Side-chain replacements in a nanobody directed at an archaeal DUF211 domain-containing protein

The starting design was a 118-residue nanobody (VHH) modelled against a largely helical surface of an archaeal DUF211 domain-containing protein. All structures and binding outcomes here are computed predictions, with no experimental measurements behind them.

Target sequence: MFIASYSKKHDVRHNVYIQRMVIDVLKPREVDIIEFSKALGSVDGINEVTTSVTEVDVKTETVKVTVKGSNIDFNIVMKVIEGYGAVIRSIDEVSVSK

Starting nanobody sequence: EVQLVESGGGLVQAGGSLRLSCAASGSYTLSDFLRWYRQAPGKQRELVASILGASNIRYVDSVKGRFTISRDNAENTLYLQMNSLKPEDTAVYYCWDLPLYTGNAEYWGQGTQVTVSS

Folding the sequences together gives this model.
């Protein structure tokens, strides 16, 4: 189902912003990691992207994607990742602040 | 202000074909990140097909092999070719545009009705 987990309404406190996320992603091997990382870095509110390969398989790579910024919109991050055919396996870390 | 306008919907018998088009109002140029969504009555809007750049094309499993997303940069138009239509494809179809470099604004069309009769 398209963005069923994304479309949930949530009681977001005002003035609390995501500033860092660590996301475990299964990426197709044919997708260029540099291009993938640059696309994430193009998202408004993201200032830094680090993509680390943690496991390599025949068709895929497991990557740890760390995004840092002032106001990260996870819904947009998710759509970019999925646009490359990659799958989010888990969100391993979230840092929020005022 | 930016309006995406879908066209090409209609009533078709099962097994038939339709081609949907999506164009932008004014001088707006469709971005590299485009999608088709659909919403059947009483259901949540769901992704149908996605295109990101030249080569990153994805489909929901239920339409794979039957639908083809494409774009024509010269005509600034997004397309959805729908073949082998089934009654379960009946929905309002929406185009979607996310220009990554412009504040992450999502643009939605107002939709075009597709009705597939059995």
């Amino acid at each position: 189902m398209f963005i069923a987990s994304y479309s949930k309404k949530h009681d977001v406190r005002h003035n609390v912003y995501i500033q860092r996320m660590v996301i475990d992603v299964l990426k197709p091997r044919e997708v260029d990691i540099i291009e993938f990382s640059k696309a994430l870095g193009s998202v408004d509110g993201i200032n830094e992207v680090t993509t680390s390969v943690t496991e390599v398989d025949v068709k895929t790579e497991t990557v740890k994607v760390t995004v840092k910024g002032s106001n990260i919109d996870f819904n947009i991050v998710m759509k970019v990742i999925e646009g490359y055919g990659a799958v989010i396996r888990s969100i391993d870390e979230v840092s929020v602040s005022k | 202000e930016v309006q995406l306008v879908e066209s090409g919907g209609g009533l078709v018998q099962a097994g038939g074909s339709l081609r949907l088009s999506c164009a932008a109002s004014g001088s707006y140029t469709l971005s590299d990140f485009l999608r088709w969504y659909r919403q059947a009555p009483g259901k949540q809007r769901e992704l149908v097909a996605s295109i990101l750049g030249a080569s990153n094309i994805r489909y929901v499993d239920s339409v794979k092999g039957r639908f083809t997303i494409s774009r024509d940069n010269a005509e600034n138009t997004l397309y959805l070719q729908m073949n082998s239509l089934k009654p379960e494809d009946t929905a309002v179809y929406y185009c979607w545009d996310l220009p990554l470099y412009t504040g992450n604004a999502e643009y939605w069309g107002q939709g075009t009705q597709v009705t597939v009769s059995s």

Numbering is sequential along each chain, not by an antibody scheme. Binder CDR1 and CDR2 lay against the target's helix end at Lys79 to Tyr84 and the following Gly85. CDR3 reached across target Ile76, Lys79 and Val80 to helical Ser42 and loop residue Asp44. Each trial was compared with the parent sequence, the best design up to that point. Replacements always refer to the binder.

In trial 1, Asn56 to Leu in CDR2 was predicted to make the nanobody a looser partner. Asn56 had rested against target Tyr84. Leucine is similar in size but nonpolar, and the variant could not be docked with confidence, leaving the cause uncertain.

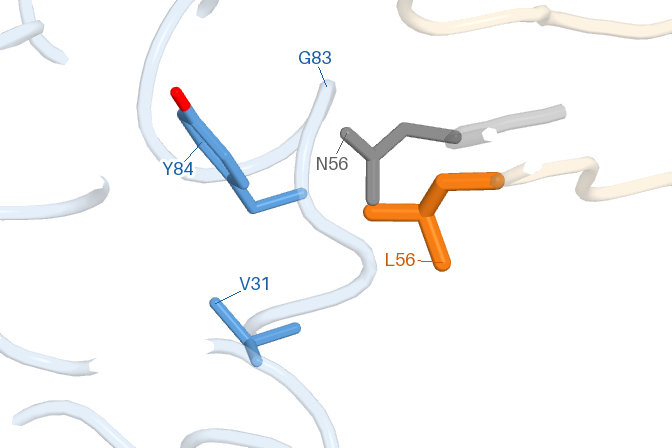
Asn56 to Leu near target Val31, Gly83 and Tyr84, with the old side chain gray, the new one orange and target residues blue. The close-ups each come from a single predicted structure, whose polar contacts are dashed; the discussion ignores those that don't recur across predictions.

Trial 2, Phe33 to Ile in CDR1, gave weaker predicted binding. The ring had covered target Lys79, Val80 and Gly83. No reliable pose emerged, but a smaller, branched side chain may cover this helix surface less well.

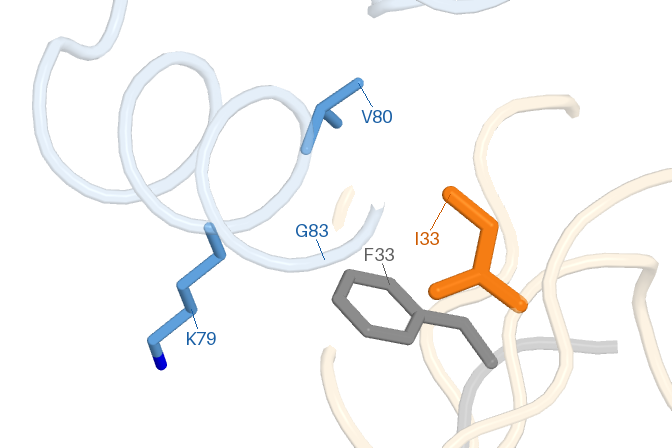
Phe33 to Ile near target Lys79, Val80 and Gly83.

In trial 3, Arg35 to Gly in CDR1 with Leu100 to Phe in CDR3 was beneficial for predicted binding. Arg35's packing and hydrogen bond to the target Lys79 backbone disappeared, as did binder contacts from Trp96 to Lys79 and Asn104 to Asp44. Phe100 extended leucine's contact with target Val80 to Ala39 and Ser42. Broader packing or the removal of a positive charge near Lys79 could each have helped. Both replacements entered the parent sequence.

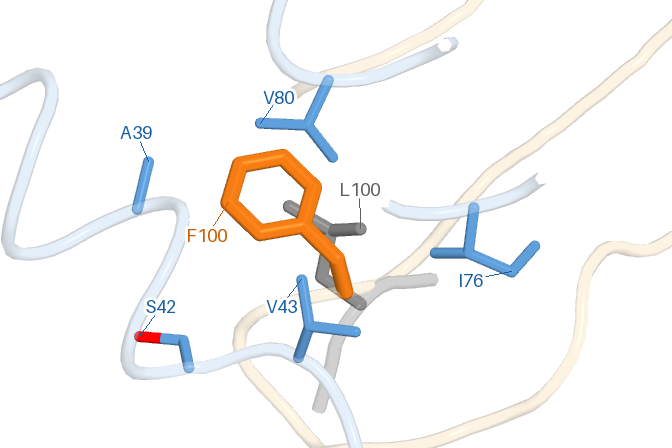
Leu100 to Phe near target Ala39, Ser42 and Val80.

With Phe33 to Pro and, in CDR3, Tyr101 to Phe, trial 4 was expected to yield a far looser partner. No dependable pose was found. Proline removed the ring over target Val80 and constrained the backbone, while phenylalanine removed the hydroxyl from a residue lying against Ser42; their effects could not be separated.

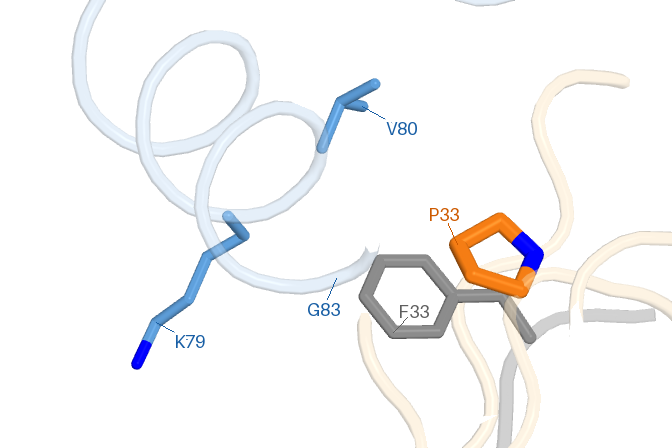
Phe33 to Pro near target Lys79, Val80 and Gly83.

Trial 5 combined Leu52 to Tyr in CDR2, Phe100 to His and Tyr101 to Arg, and predicted binding was much weaker. Placement on the target became uncertain. Tyrosine may have crowded leucine's site at target Gly83 and Tyr84, or the more polar CDR3 may have been ill suited to the patch around Ala39 and Val80.

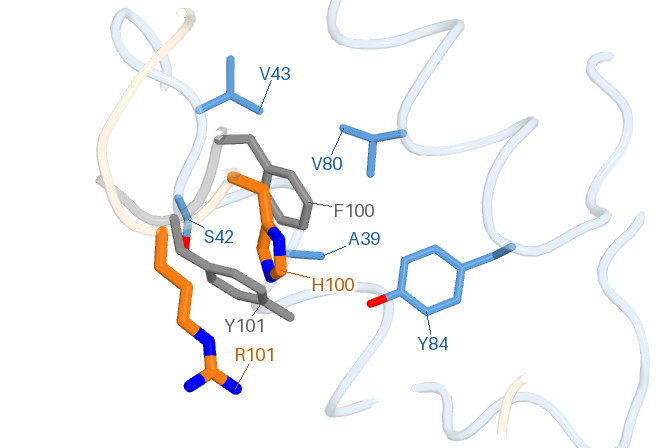
Phe100 to His and Tyr101 to Arg near target Ala39, Ser42 and Val80.

In trial 6, Asn56 to Gln, Phe100 to Leu and Tyr101 to Trp were together harmful to predicted binding. Leu100 kept phenylalanine's partners, but Gln56 left target Tyr84 and only grazed Glu30, while Trp101 scarcely reached Ser42. Binder Phe33 exchanged Lys79 and Gly83 for Tyr84, and Ser50 gained a hydrogen bond to the Gly83 backbone. The larger side chains at 56 and 101 may have fitted poorly.

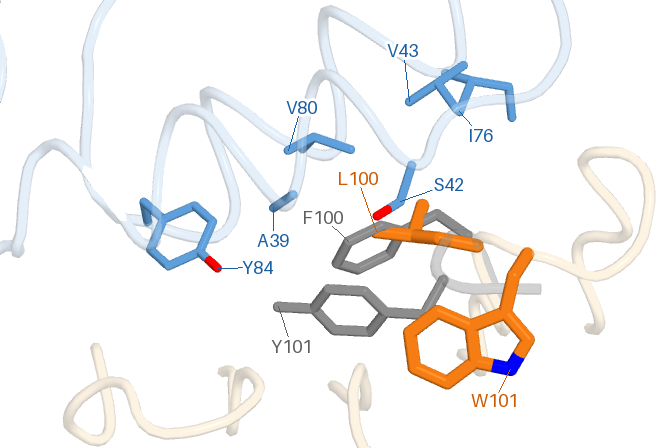
Phe100 to Leu and Tyr101 to Trp near target Ala39, Ser42 and Val80.

Trial 7 introduced Arg58 to Ser in CDR2 with Gly103 to Gln and Glu106 to Gln in CDR3, making a far looser partner in the model. No trustworthy pose resulted. Arg58 had hydrogen-bonded to the target Glu82 backbone, Gly103 had skimmed Asp44, and Glu106 had formed a salt bridge with Lys79. Neutral glutamine cannot preserve that charge pair, one plausible cause of the decline.

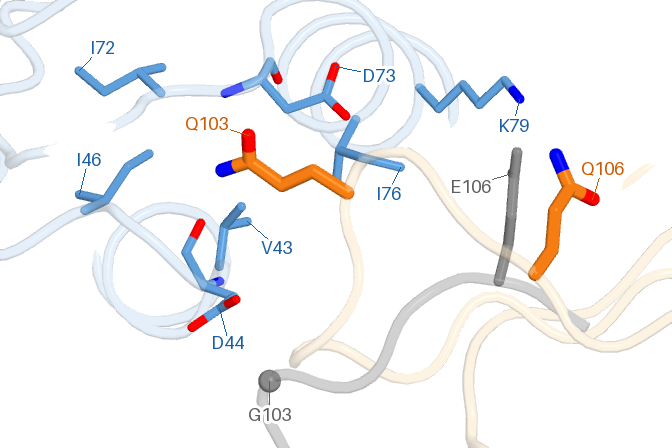
Gly103 to Gln and Glu106 to Gln, with the variant laid onto the earlier design's pose, near target Asp44, Ile76 and Lys79.

Trial 8 placed Trp96 to Phe, Leu98 to Phe and Tyr101 to Asn in CDR3, and the variant was predicted to bind more loosely. The pose shifted. Position 96 lost its faint contact with target Lys79, position 98 moved from Ile76 to Lys79, and Asn101 only brushed Ser42 and Asp44. Binder Phe33 also left Val80. Reduced nonpolar packing may have outweighed a new hydrogen bond from binder Asn56 to the Gly83 backbone.

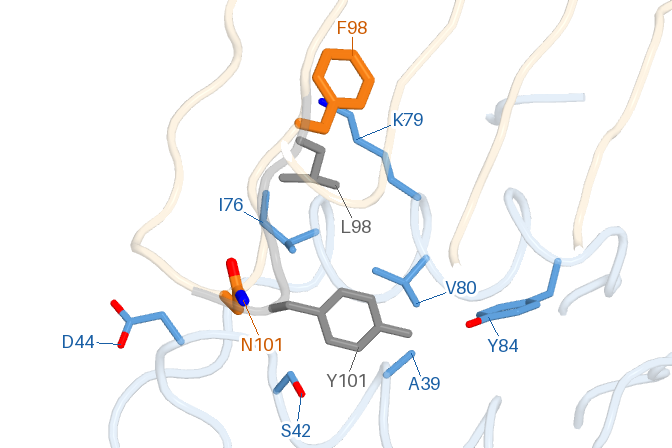
Leu98 to Phe and Tyr101 to Asn near target Ser42, Ile76 and Lys79.

In trial 9, Phe100 to Val with Tyr101 to Met was very harmful to computed binding. The complex could not be modelled reliably. Valine may be too short to span target Ala39, Ser42 and Val80, although methionine's effect beside Ser42 was not isolated.

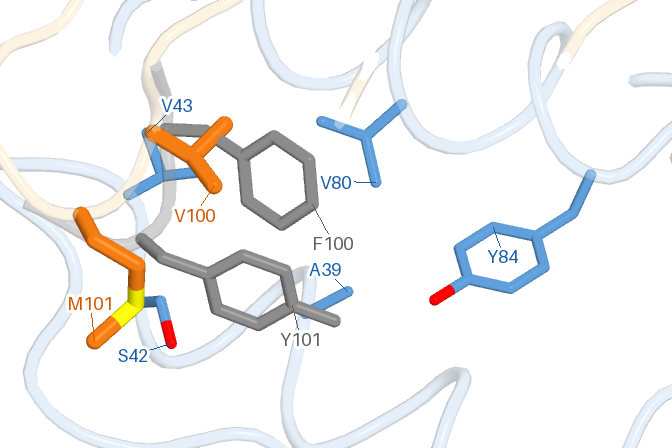
Phe100 to Val and Tyr101 to Met near target Ala39, Ser42 and Val80.

Given Phe100 to Leu and Tyr101 to Gly in trial 10, the target was predicted to find a tighter partner. In a shifted pose, Leu100 kept phenylalanine's contacts and added target Val43, while tyrosine's packing on Ser42 gave way to a backbone-to-backbone hydrogen bond. Glycine may have let the loop approach more closely. Binder Ser50 bonded to the Gly83 backbone and Arg58 formed a salt bridge with Glu30, although Phe33 lost its packing. Both replacements were carried forward.

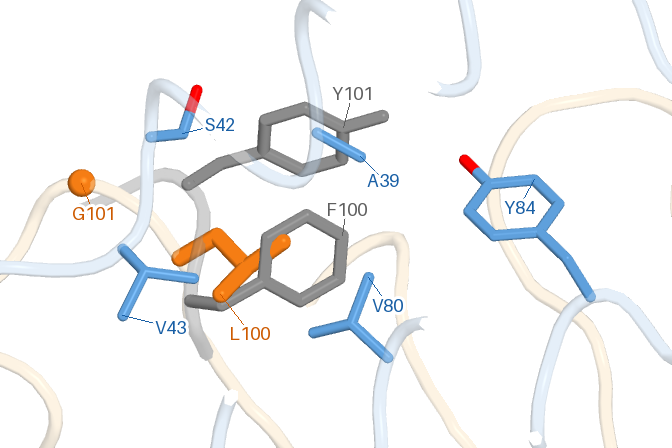
Phe100 to Leu and Tyr101 to Gly near target Ala39, Ser42, Val43 and Val80.

Trial 11, Ser50 to Ala with Ala54 to Glu in CDR2, gave much looser predicted binding. Alanine lacks the hydroxyl that had bonded to the target Gly83 backbone. Glu54, like the alanine before it, only grazed target Glu35, but brought like charges near each other. Either effect could have mattered. Contacts elsewhere were rearranged, with binder Leu100 leaving Val43 and Gly103 bonding to Asp44.

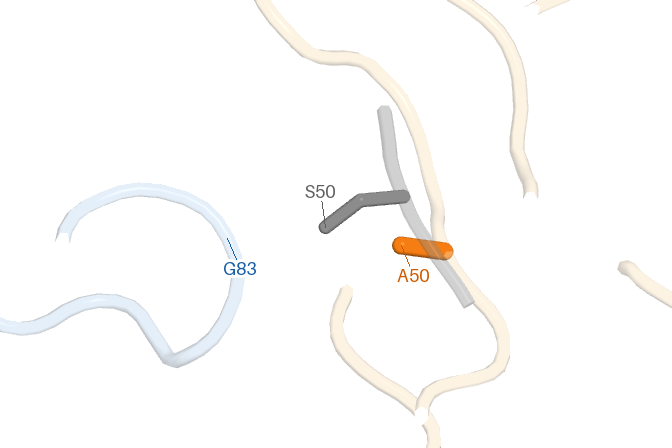
Ser50 to Ala near target Gly83.

In trial 12, Leu52 to Met was beneficial for modelled binding. Methionine retained leucine's contacts with target Gly83 and Tyr84 and also reached Val80, probably because its longer, flexible chain could follow the helix surface. It joined the parent sequence.

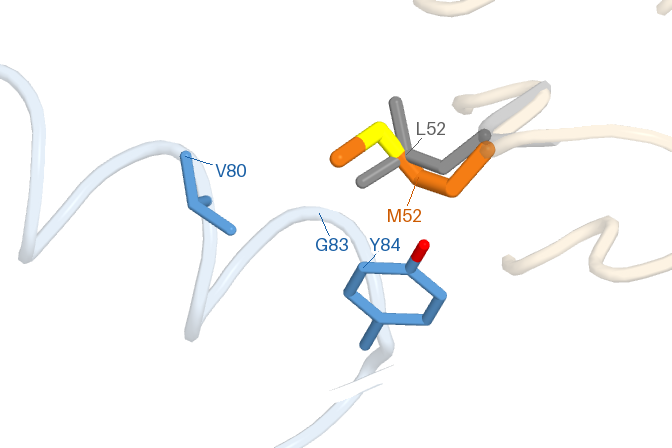
Leu52 to Met near target Val80, Gly83 and Tyr84.

Trial 13 combined Ser31 to Gly in CDR1, Ala54 to Gly and Arg58 to Asn, producing a tighter predicted partner. Neither glycine contacted the target steadily. Asn58 stayed against target Tyr84 and Gly85 but gave up arginine's contact with Pro28, salt bridge with Glu30 and hydrogen bond to the Tyr84 backbone. Binder Phe33 gained packing on Ala39 and Tyr84, perhaps because the smaller residues let the loops settle. All three replacements were retained.

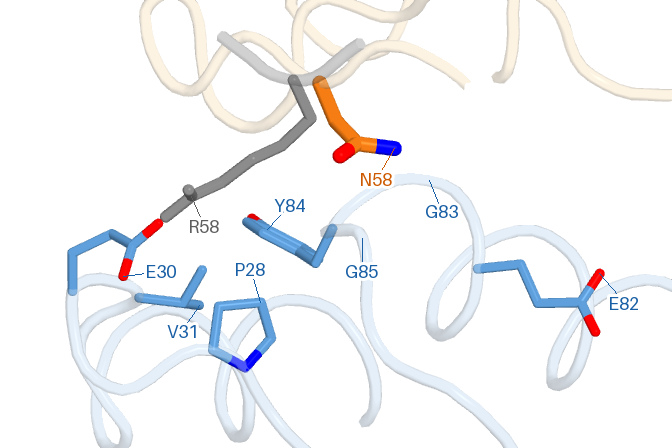
Arg58 to Asn near target Pro28, Glu30, Tyr84 and Gly85.

Trial 14, Phe33 to Gln with Trp96 to Glu, weakened predicted binding greatly. Glu96 kept tryptophan's contact with target Lys79 and added a salt bridge, but Gln33 held only Ala39, losing Tyr84. As the pose shifted, binder Asn58 left Tyr84, Leu100 left Ala39, and Leu98 traded Ile76 for Lys79 and Val80. The new charge pair apparently did not compensate for the loss of both aromatic side chains.

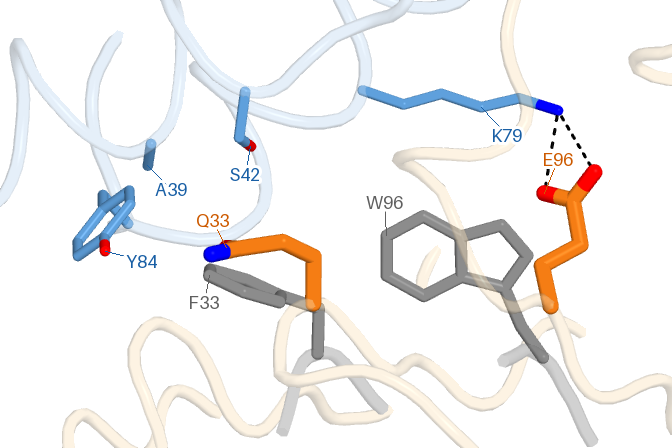
Phe33 to Gln and Trp96 to Glu near target Ala39, Lys79 and Tyr84.

In trial 15, Gly53 to Ser in CDR2 was essentially inconsequential for predicted binding. Glycine had lightly touched target Glu35 and Tyr84. Serine hydrogen-bonded to Tyr84, but binder Phe33 lost that same partner, possibly cancelling the gain. The parent sequence was kept.

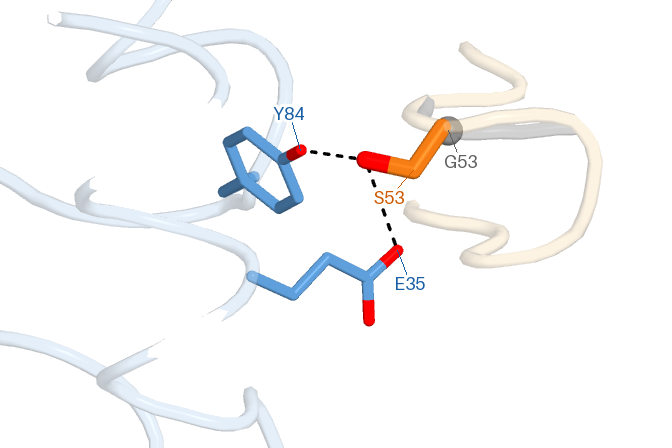
Gly53 to Ser near target Glu35 and Tyr84.

With Gly103 to Ala and Glu106 to Lys, trial 16 was expected to give a far looser partner. Position 103 moved from grazing target Asp44 to grazing Ile76. Lys106 lost glutamate's packing on Ile76 and salt bridge with Lys79, plausibly through charge repulsion. Binder Gly101 also lost its bond to Ser42, and Phe33 and Leu100 lost some packing.

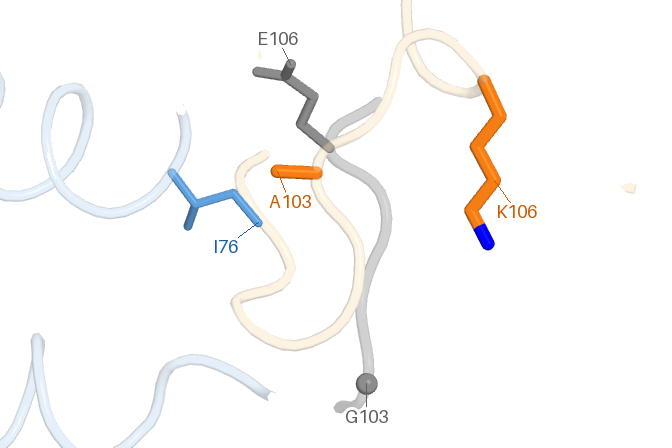
Glu106 to Lys and Gly103 to Ala, with the old binder laid onto the new pose, near target Ile76.

The best design was that of trial 13, with a confidently modelled interface and far better predicted binding than the start. It carried Gly31, Gly35, Met52, Gly54, Asn58 and Gly101, with position 100 restored to leucine.

Final nanobody sequence: EVQLVESGGGLVQAGGSLRLSCAASGSYTLGDFLGWYRQAPGKQRELVASIMGGSNINYVDSVKGRFTISRDNAENTLYLQMNSLKPEDTAVYYCWDLPLGTGNAEYWGQGTQVTVSS

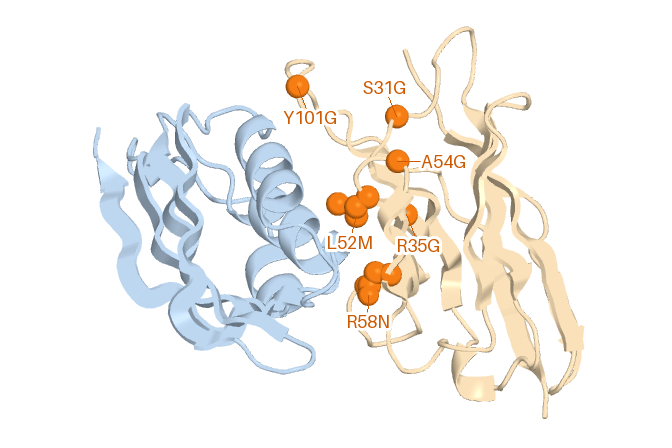
The final complex, with the target pale blue, the binder pale orange and side chains differing from the start shown as orange spheres.

The predictions favored close nonpolar packing on this target: binder Phe33 against Ala39 and Tyr84, flexible Met52 across Val80, Gly83 and Tyr84, Leu98 on Ile76, and Leu100 against Ala39, Ser42 and Val43. Compact polar asparagines at 56 and 58 flanked target Tyr84. Hydrogen bonds to the target backbone came from Ser50 at Gly83 and Gly101 at Ser42, while aromatic Trp96 and acidic Glu106 met Lys79. Only the preferences at 33, 52 and 56 were supported by single replacements that changed the outcome. The predictions argued against isoleucine at 33 and leucine at 56 and, less certainly, against other losses of the ring at 33, valine or histidine at 100, removal of the Ser50 hydroxyl, and neutralizing or reversing the charge at 106.